Engineer: The target is a bacterial molybdenum-binding protein, or possibly one domain of it, and the binder is an antibody Fv.

Target sequence: MKHGARNDIPAEVIEIKRGGVMAQVTVRLKGTDYRMSSVMTLDSLSELELKEGSEVHVLAKAVNVLLVKP

Starting binder: VH: EVQLVQSGAEVKKPGASVKVSCKASGYTFTIDFYHWVRQAPGQGLEWIGGIHSSMGLAIYRRKFQGRVTMTADTSTSTVYMELSSLRSEDTAVYYCARWEGYALQYWGQGTLVTVSS VL: DVQVTQSPSSLSASVGDRVTITCRSSQSVDDDNDYSSISWYLHKPGKAPQLLIYEISNRASGVPDRFSGSGSGTDFTLTISSLQPEDFATYYCMQDGSTTYTFGQGTKVEIK

The predicted pose of the binder on its target:
Amino acid sequence: MKHGARNDIPAEVIEIKRGGVMAQVTVRLKGTDYRMSSVMTLDSLSELELKEGSEVHVLAKAVNVLLVKP
Amino acid sequence: EVQLVQSGAEVKKPGASVKVSCKASGYTFTIDFYHWVRQAPGQGLEWIGGIHSSMGLAIYRRKFQGRVTMTADTSTSTVYMELSSLRSEDTAVYYCARWEGYALQYWGQGTLVTVSS
Amino acid sequence: DVQVTQSPSSLSASVGDRVTITCRSSQSVDDDNDYSSISWYLHKPGKAPQLLIYEISNRASGVPDRFSGSGSGTDFTLTISSLQPEDFATYYCMQDGSTTYTFGQGTKVEIK
Repeated sequence: MKHGARNDIPAEVIEIKRGGVMAQVTVRLKGTDYRMSSVMTLDSLSELELKEGSEVHVLAKAVNVLLVKP
Repeated sequence: EVQLVQSGAEVKKPGASVKVSCKASGYTFTIDFYHWVRQAPGQGLEWIGGIHSSMGLAIYRRKFQGRVTMTADTSTSTVYMELSSLRSEDTAVYYCARWEGYALQYWGQGTLVTVSS
Repeated sequence: DVQVTQSPSSLSASVGDRVTITCRSSQSVDDDNDYSSISWYLHKPGKAPQLLIYEISNRASGVPDRFSGSGSGTDFTLTISSLQPEDFATYYCMQDGSTTYTFGQGTKVEIK
């Protein structure tokens, strides 16, 4: 699928935490030990057919990536 | 143990707004999924909506869409529900509840909101 | 909209009685993409609601063995095997779904 996000990172779903009508999905970025989380409706979770082990891509528009120097 | 402590009772006039707070505390801390449920006098429980507190996604029952706003302040472990354009039928006890596992496991003590002329 | 109806609306019982409350939903839990289920709550005046049963038949932590849940499809049951003094309260079933929750109207269990 084509998209306008400049950041496109392959990942694997490692945890799905349901919270009633919503879920938090945590992924591991491929080739790293870093993790990221996304929050979605249960309808979206079902439409994407996500399960633990699902291969996904993390998409982020550049304007939503905050950089901080330590 | 998780505790949910809500703000005190409110008396409002029709057309006003009310904002109820729900502060979470406990040693095992995660602020993820909070829901609001109300009970009007002589009525049963009614779900209003829910929020993911750290990321801010909120979902409301259609009946309340446009009149309710749910927000969170993760720095104080507090979630809020604001209901606007109040009417007498909004008189109720409003509960916050936290989803844990597969259901609403932890509940606040309730906040009575009275709407009267 | 999903409708959830409890029966009876109220009942009177004595300590030691077996109490059965039923919950019927207009939408089967089997029709909603694996995310729909039934939970049961106890509610006393002036107190917060308390979770009793989640996912149809699982007791919540700290809930006594006298409480049990069962059912499938559109029909569900909460059973209290031997009613205790602290069990006089209003009981609610709730069907959760992908976009909303629906509570039953409640069943008030009163002391006889």

What does the site look like?

Analyst: A loop, Gly19 to Val21, joins strands carrying Lys17, Arg18 and Met22 to Gln24. The site also includes the Ser37 to Thr41 strand and helical Leu42, Asp43, Leu45 and Ser46. Binder residues carry HC or LC for heavy or light chain, numbered sequentially along each. Every structure and binding effect here is computed, not measured.

Engineer: How does HC p.Ile31Asp look for binding?

Analyst: Promising: predicted binding improves. The starting binder has no reliable placement, whereas this mutant docks with HC Asp31, in CDR-H1, against target Gln24 and making a backbone hydrogen bond to target Lys17. An acid plausibly suits these polar neighbours better than isoleucine. This becomes the template, the best design so far, on which mutations are made.

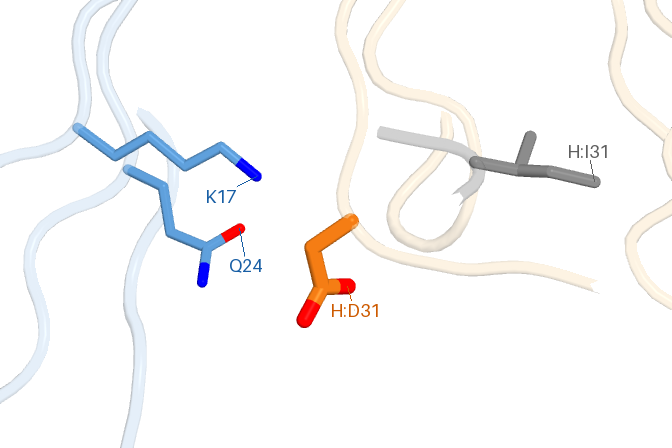
HC p.Ile31Asp, with the old binder laid onto the new pose, shows the old side chain in gray, the new in orange, and target Lys17 and Gln24 in blue. Dashes in these pictures mark polar contacts in a single prediction; the discussion ignores those that don't recur across predictions.

Engineer: True or false: HC p.Gly50Ile/HC p.Gly101Trp/LC p.Ser36Glu would cost some binding.

Analyst: False; predicted binding is retained. HC Gly50 only grazes target Met22, while isoleucine rests against Val21 and Met22. HC residue 101 still just brushes target Arg18, and LC residue 36 still has no lasting contact. HC Phe33 loses target Lys17 and HC Leu57 loses Met40, perhaps offsetting the new packing. The template stays.

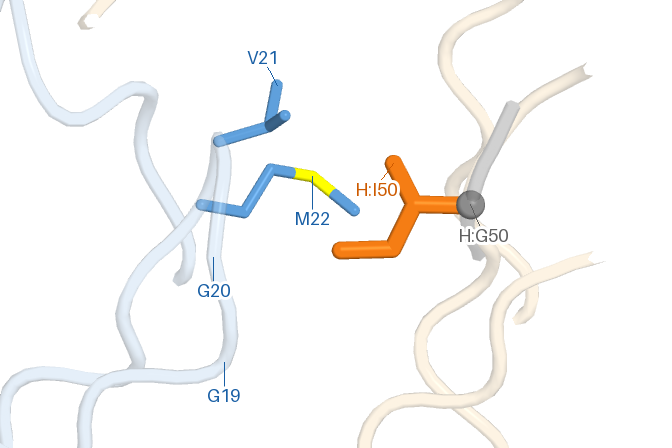
HC p.Gly50Ile is shown with target Gly19 through Met22.

Engineer: What happens to affinity when HC p.His52Phe/HC p.Gly101Ala/HC p.Tyr102Arg is introduced?

Analyst: Predicted affinity falls sharply, and no credible pose remains. In the template, HC His52 of CDR-H2 hydrogen-bonds to target Gln24 and lies against Val39, while the two CDR-H3 residues hardly engage. Phenylalanine cannot make that bond, a possible cause, though the mutations are not separated. None is kept.

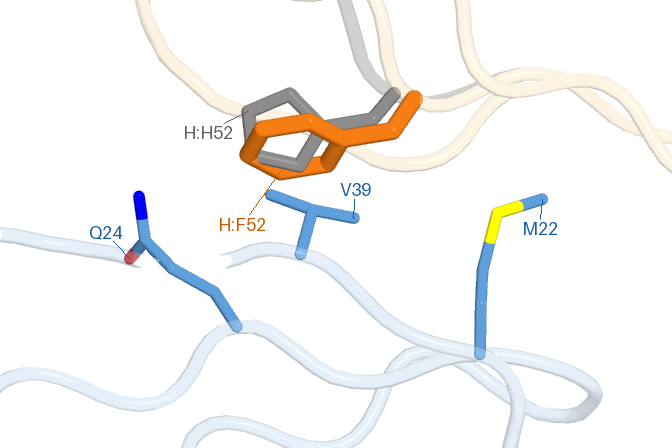
HC p.His52Phe is shown with target Met22, Gln24 and Val39.

Engineer: Would HC p.Phe33Trp/LC p.Gly97Pro be a step backward?

Analyst: Yes, modelled binding worsens greatly, and the placement becomes uncertain. HC Phe33 nestles against target Lys17 to Gly19 and Met22 to Gln24; LC Gly97 skims target Val21 and Leu42. Tryptophan may be too bulky there, or proline may distort CDR-L3. Both are dropped.

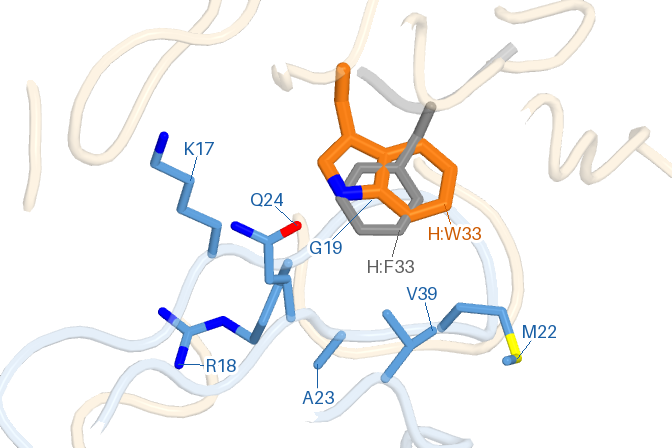
HC p.Phe33Trp is shown with target Lys17 to Gly19, Met22 to Gln24, and Val39.

Engineer: Does LC p.Asp34Pro/LC p.Thr99Lys raise, lower or preserve binding?

Analyst: It raises predicted binding. LC Thr99, in CDR-L3, scarcely reaches target Val21 and Asp43, but the longer, positive lysine forms a salt bridge with Asp43. LC Pro34 gives up the aspartate's backbone hydrogen bond to target Arg18, while neighbouring LC Tyr35 gains packing with target Leu42. Either mutation could be responsible, and both enter the template.

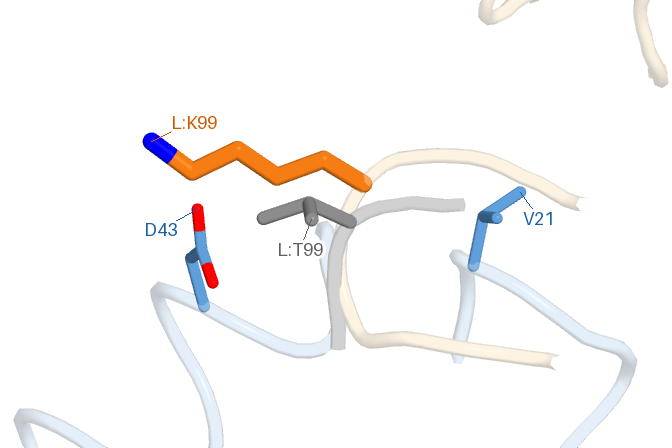
LC p.Thr99Lys is shown with target Val21 and Asp43.

Engineer: Is the HC p.His35Tyr mutant a stronger binder than the template?

Analyst: No, it is predicted to be weaker. Both residues hydrogen-bond to the backbone of target Gly19, but packing shifts from Gly20 to Gly19, Val21 and Met22. Although HC Ile59 gains target Thr41, HC Phe33 loses Arg18, HC Trp47 loses Val21, and the LC Lys99 salt bridge breaks. The larger ring seems to displace the target loop, so histidine stays.

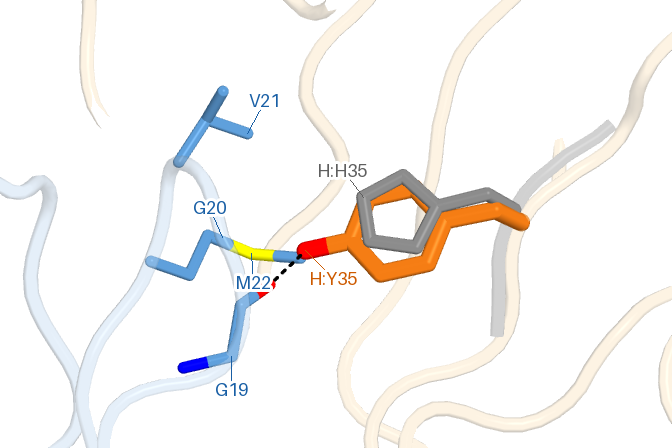
HC p.His35Tyr is shown with target Gly19 through Met22.

Engineer: How does LC p.Gly97Asp look for binding?

Analyst: Unremarkable, with computed binding unchanged. The glycine's faint contacts with target Val21 and Leu42 disappear, and aspartate finds no steady partner on the target. Those contacts apparently matter little. The template keeps glycine.

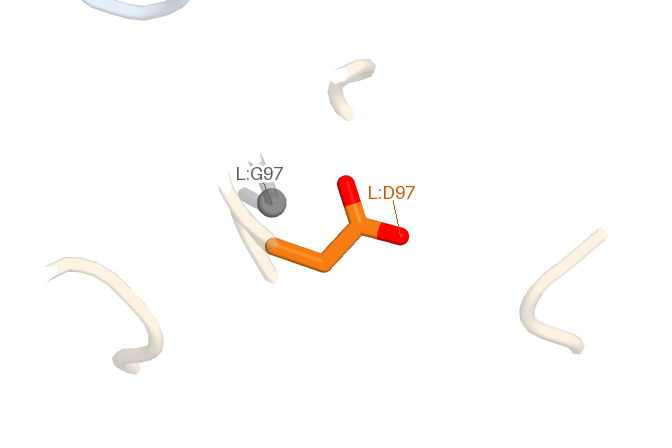
LC p.Gly97Asp is shown with no target residue near enough to draw.

Engineer: True or false: LC p.Thr100Tyr would cost some binding.

Analyst: False; binding is expected to hold. Threonine and tyrosine alike only brush target Val21, so the ring adds no real packing. LC Tyr101 loses its hydrogen bond to the target Gly20 backbone without evident penalty. The mutation is not carried forward.

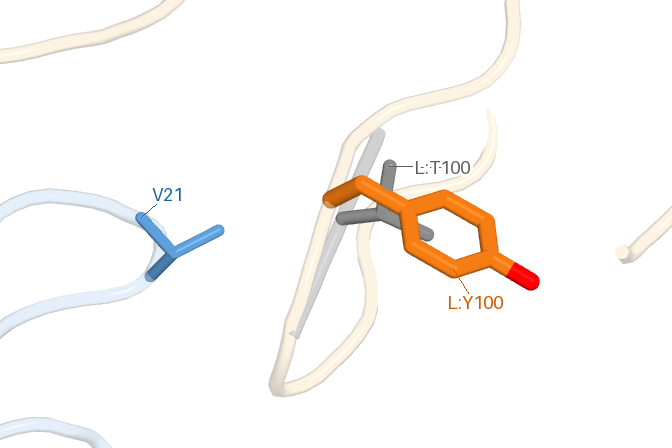
LC p.Thr100Tyr is shown with target Val21.

Engineer: What happens to affinity with HC p.Leu57Phe/HC p.Tyr102Phe?

Analyst: Predicted affinity holds steady. HC Leu57 already covers target Met22, Val39 and Met40; phenylalanine keeps these and adds Thr41, which HC Ile59 also reaches. HC residue 102 loses a glancing contact with target Arg18, and HC His35 loses its Gly20 packing. Either hydrophobic side chain seems adequate for this greasy patch, and the template stands.

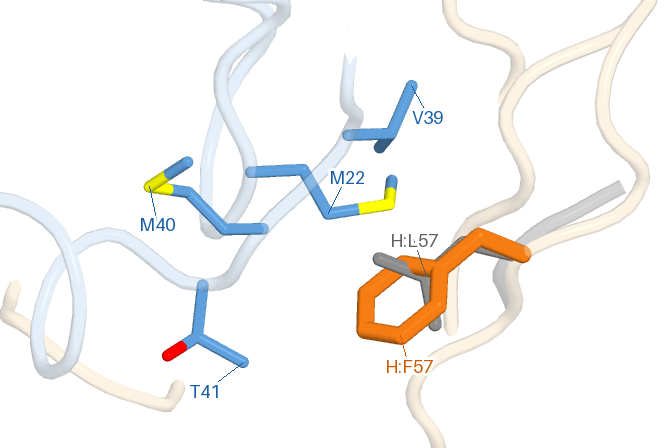
HC p.Leu57Phe is shown with target Met22, Val39, Met40 and Thr41.

Engineer: Would HC p.Gly101Ala alone be a step backward?

Analyst: No, the prediction is more like standing still. Alanine, like glycine, only grazes target Arg18, and it is not adopted. Its harmlessness here suggests that the earlier triple mutant containing it suffers from HC Phe52, HC Arg102 or both.

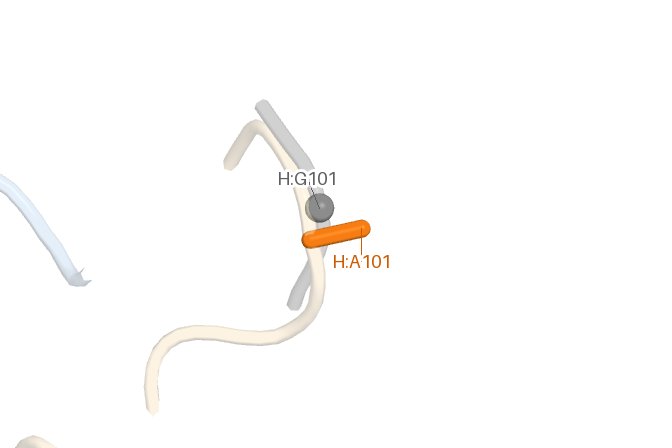
HC p.Gly101Ala is shown with no target residue within drawing range.

Engineer: Does HC p.Trp99Glu/LC p.Tyr35Leu raise, lower or preserve binding?

Analyst: It lowers predicted binding greatly. HC Trp99, in CDR-H3, covers target Gly19 and Gly20 and hydrogen-bonds to the Arg18 backbone; glutamate touches Gly19 and bonds to the Gly20 backbone instead. LC Tyr35, in CDR-L1, spans target Arg18, Leu42, Leu45 and Ser46, whereas leucine holds only Arg18. Despite some new packing elsewhere, HC Phe33 loses target Arg18 and Gln24, and HC His35 loses its Gly19 bond. One or both aromatic rings probably matter, and both stay.

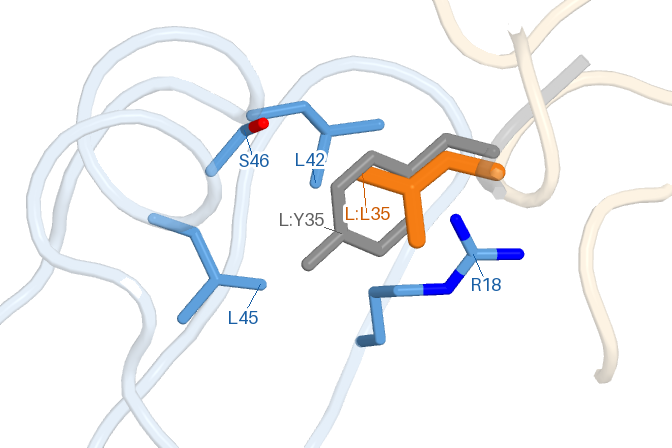
LC p.Tyr35Leu is shown with target Arg18, Leu42, Leu45 and Ser46.

Engineer: Is the HC p.Trp99Tyr/LC p.Gly97Asp mutant stronger than the template?

Analyst: Yes, stronger in the prediction. HC Tyr99 still covers target Gly19 and Gly20, trading the Arg18 backbone bond for packing against that residue. HC Tyr102 also meets target Arg18, HC Ile59 reaches Thr41, and HC His35 bonds to the Gly20 backbone, while the light chain loses polar links to target Asp43 and Gly20. LC Asp97 again lacks a steady contact and is neutral alone, which points to the tyrosine, at least in this pairing. Both join the template.

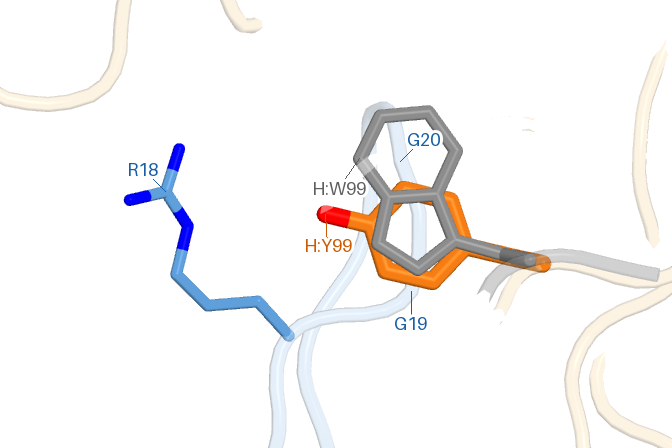
HC p.Trp99Tyr is shown with target Arg18, Gly19 and Gly20.

Engineer: How does HC p.Gly50Arg/HC p.Ile51Val look for binding?

Analyst: Poor; predicted binding deteriorates severely, leaving no trustworthy pose. Both original CDR-H2 residues lightly touch target Met22. Since isoleucine fits at HC position 50 in an earlier mutant, arginine's charge and length beside a hydrophobic patch are suspect, though the valine cannot be cleared. Neither is kept.

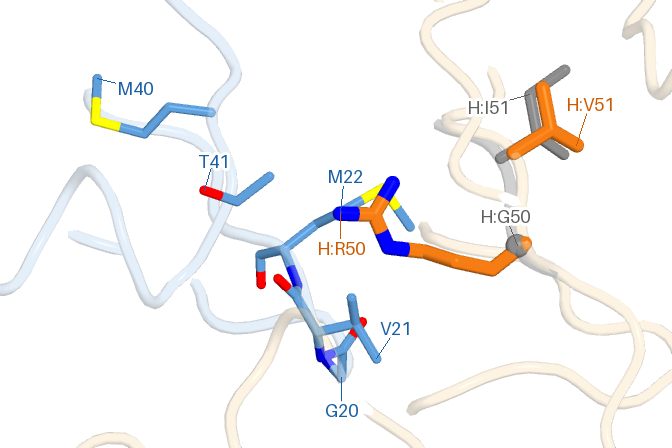
HC p.Gly50Arg/HC p.Ile51Val, laid onto the earlier design's pose, is shown with target Gly20 to Met22, Met40 and Thr41.

Engineer: True or false: HC p.Tyr99Trp/LC p.Lys99Arg/LC p.Tyr101Leu would cost some binding.

Analyst: False; it gains predicted binding. Where LC Lys99 merely rests against target Asp43, arginine restores the salt bridge, and LC Ser98 regains its hydrogen bond there. HC Trp99 keeps the target glycines but not Arg18, which also loses HC Tyr102 and its salt bridge with LC Glu55. LC Leu101 only skims target Gly20 and Val21, which tyrosine packed against. Better engagement of target Asp43 may outweigh these losses, but no mutation is isolated. All three enter the template.

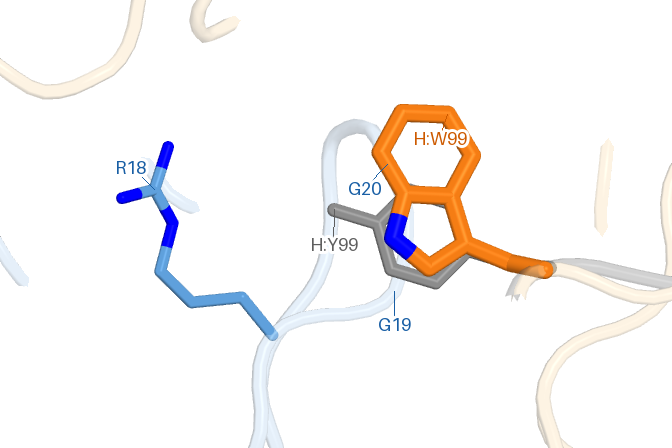
HC p.Tyr99Trp is shown with target Arg18, Gly19 and Gly20.

Engineer: What happens to affinity with HC p.Asp31Leu/HC p.Trp99Tyr?

Analyst: Modelled affinity falls. HC Leu31 loses the backbone hydrogen bond to target Lys17 and hardly reaches Gln24, and HC His52 stops packing against Gln24 too. HC Tyr99 again adds target Arg18 to the glycine contacts. Given tyrosine's earlier showing, leucine is the likelier cause, echoing the starting isoleucine. The template is unchanged.

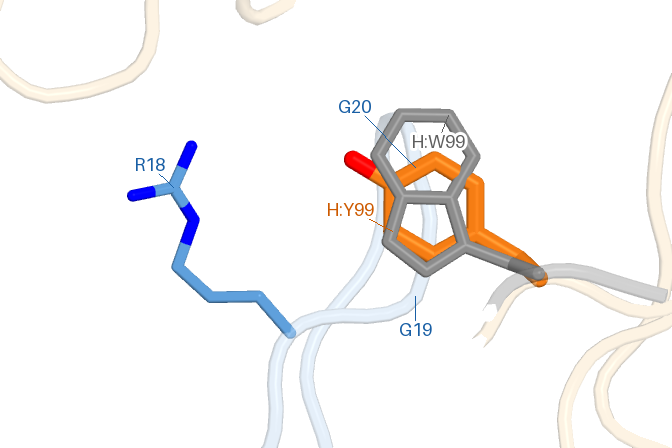
HC p.Trp99Tyr is shown beside target Arg18, Gly19 and Gly20.

Engineer: Which design ranks highest overall?

Analyst: The current template, predicted to bind far better than the start, with a confidently modelled interface. Its net changes are HC p.Ile31Asp/LC p.Asp34Pro/LC p.Gly97Asp/LC p.Thr99Arg/LC p.Tyr101Leu.

Its sequence: VH: EVQLVQSGAEVKKPGASVKVSCKASGYTFTDDFYHWVRQAPGQGLEWIGGIHSSMGLAIYRRKFQGRVTMTADTSTSTVYMELSSLRSEDTAVYYCARWEGYALQYWGQGTLVTVSS VL: DVQVTQSPSSLSASVGDRVTITCRSSQSVDDDNPYSSISWYLHKPGKAPQLLIYEISNRASGVPDRFSGSGSGTDFTLTISSLQPEDFATYYCMQDDSRTLTFGQGTKVEIK

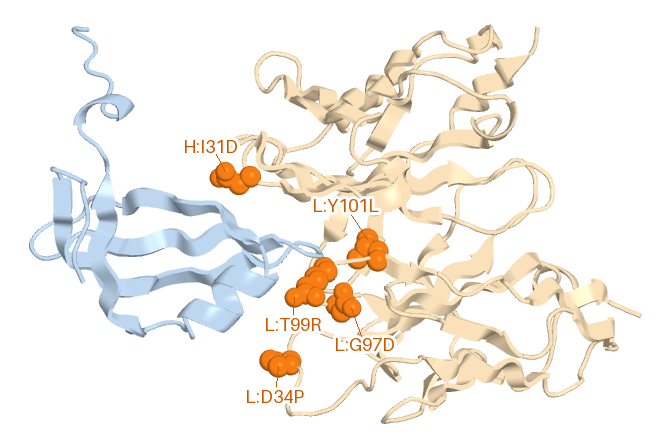
The whole final complex shows the target in pale blue and the binder in pale orange, with side chains that differ from the start as orange spheres.

Engineer: What does this target want from a binder?

Analyst: The predictions favor polar partners for target Lys17 and Gln24: aspartate at HC 31, a salt bridge from HC Asp32 and a hydrogen bond from HC His52. Around the target's glycine loop, whose exposed backbone suits flat rings, they favor HC Phe33, HC His35 and tryptophan or tyrosine at HC 99. Hydrophobic HC Trp47, Met55, Ile59 and leucine or phenylalanine at HC 57 cover the patch of target Val21, Met22, Val39 and Met40. At the target helix, they favor LC Tyr35 against the leucines, with LC Ser98 and a positive side chain at LC 99 facing Asp43.

They disfavor tyrosine at HC 35 and aliphatic residues at HC 31. Less certainly, because the evidence comes from combined mutations, they argue against enlarging HC Phe33, removing the HC His52 hydrogen bond, placing arginine at HC 50 or 102 or proline at LC 97, and stripping the rings from HC 99 and LC 35.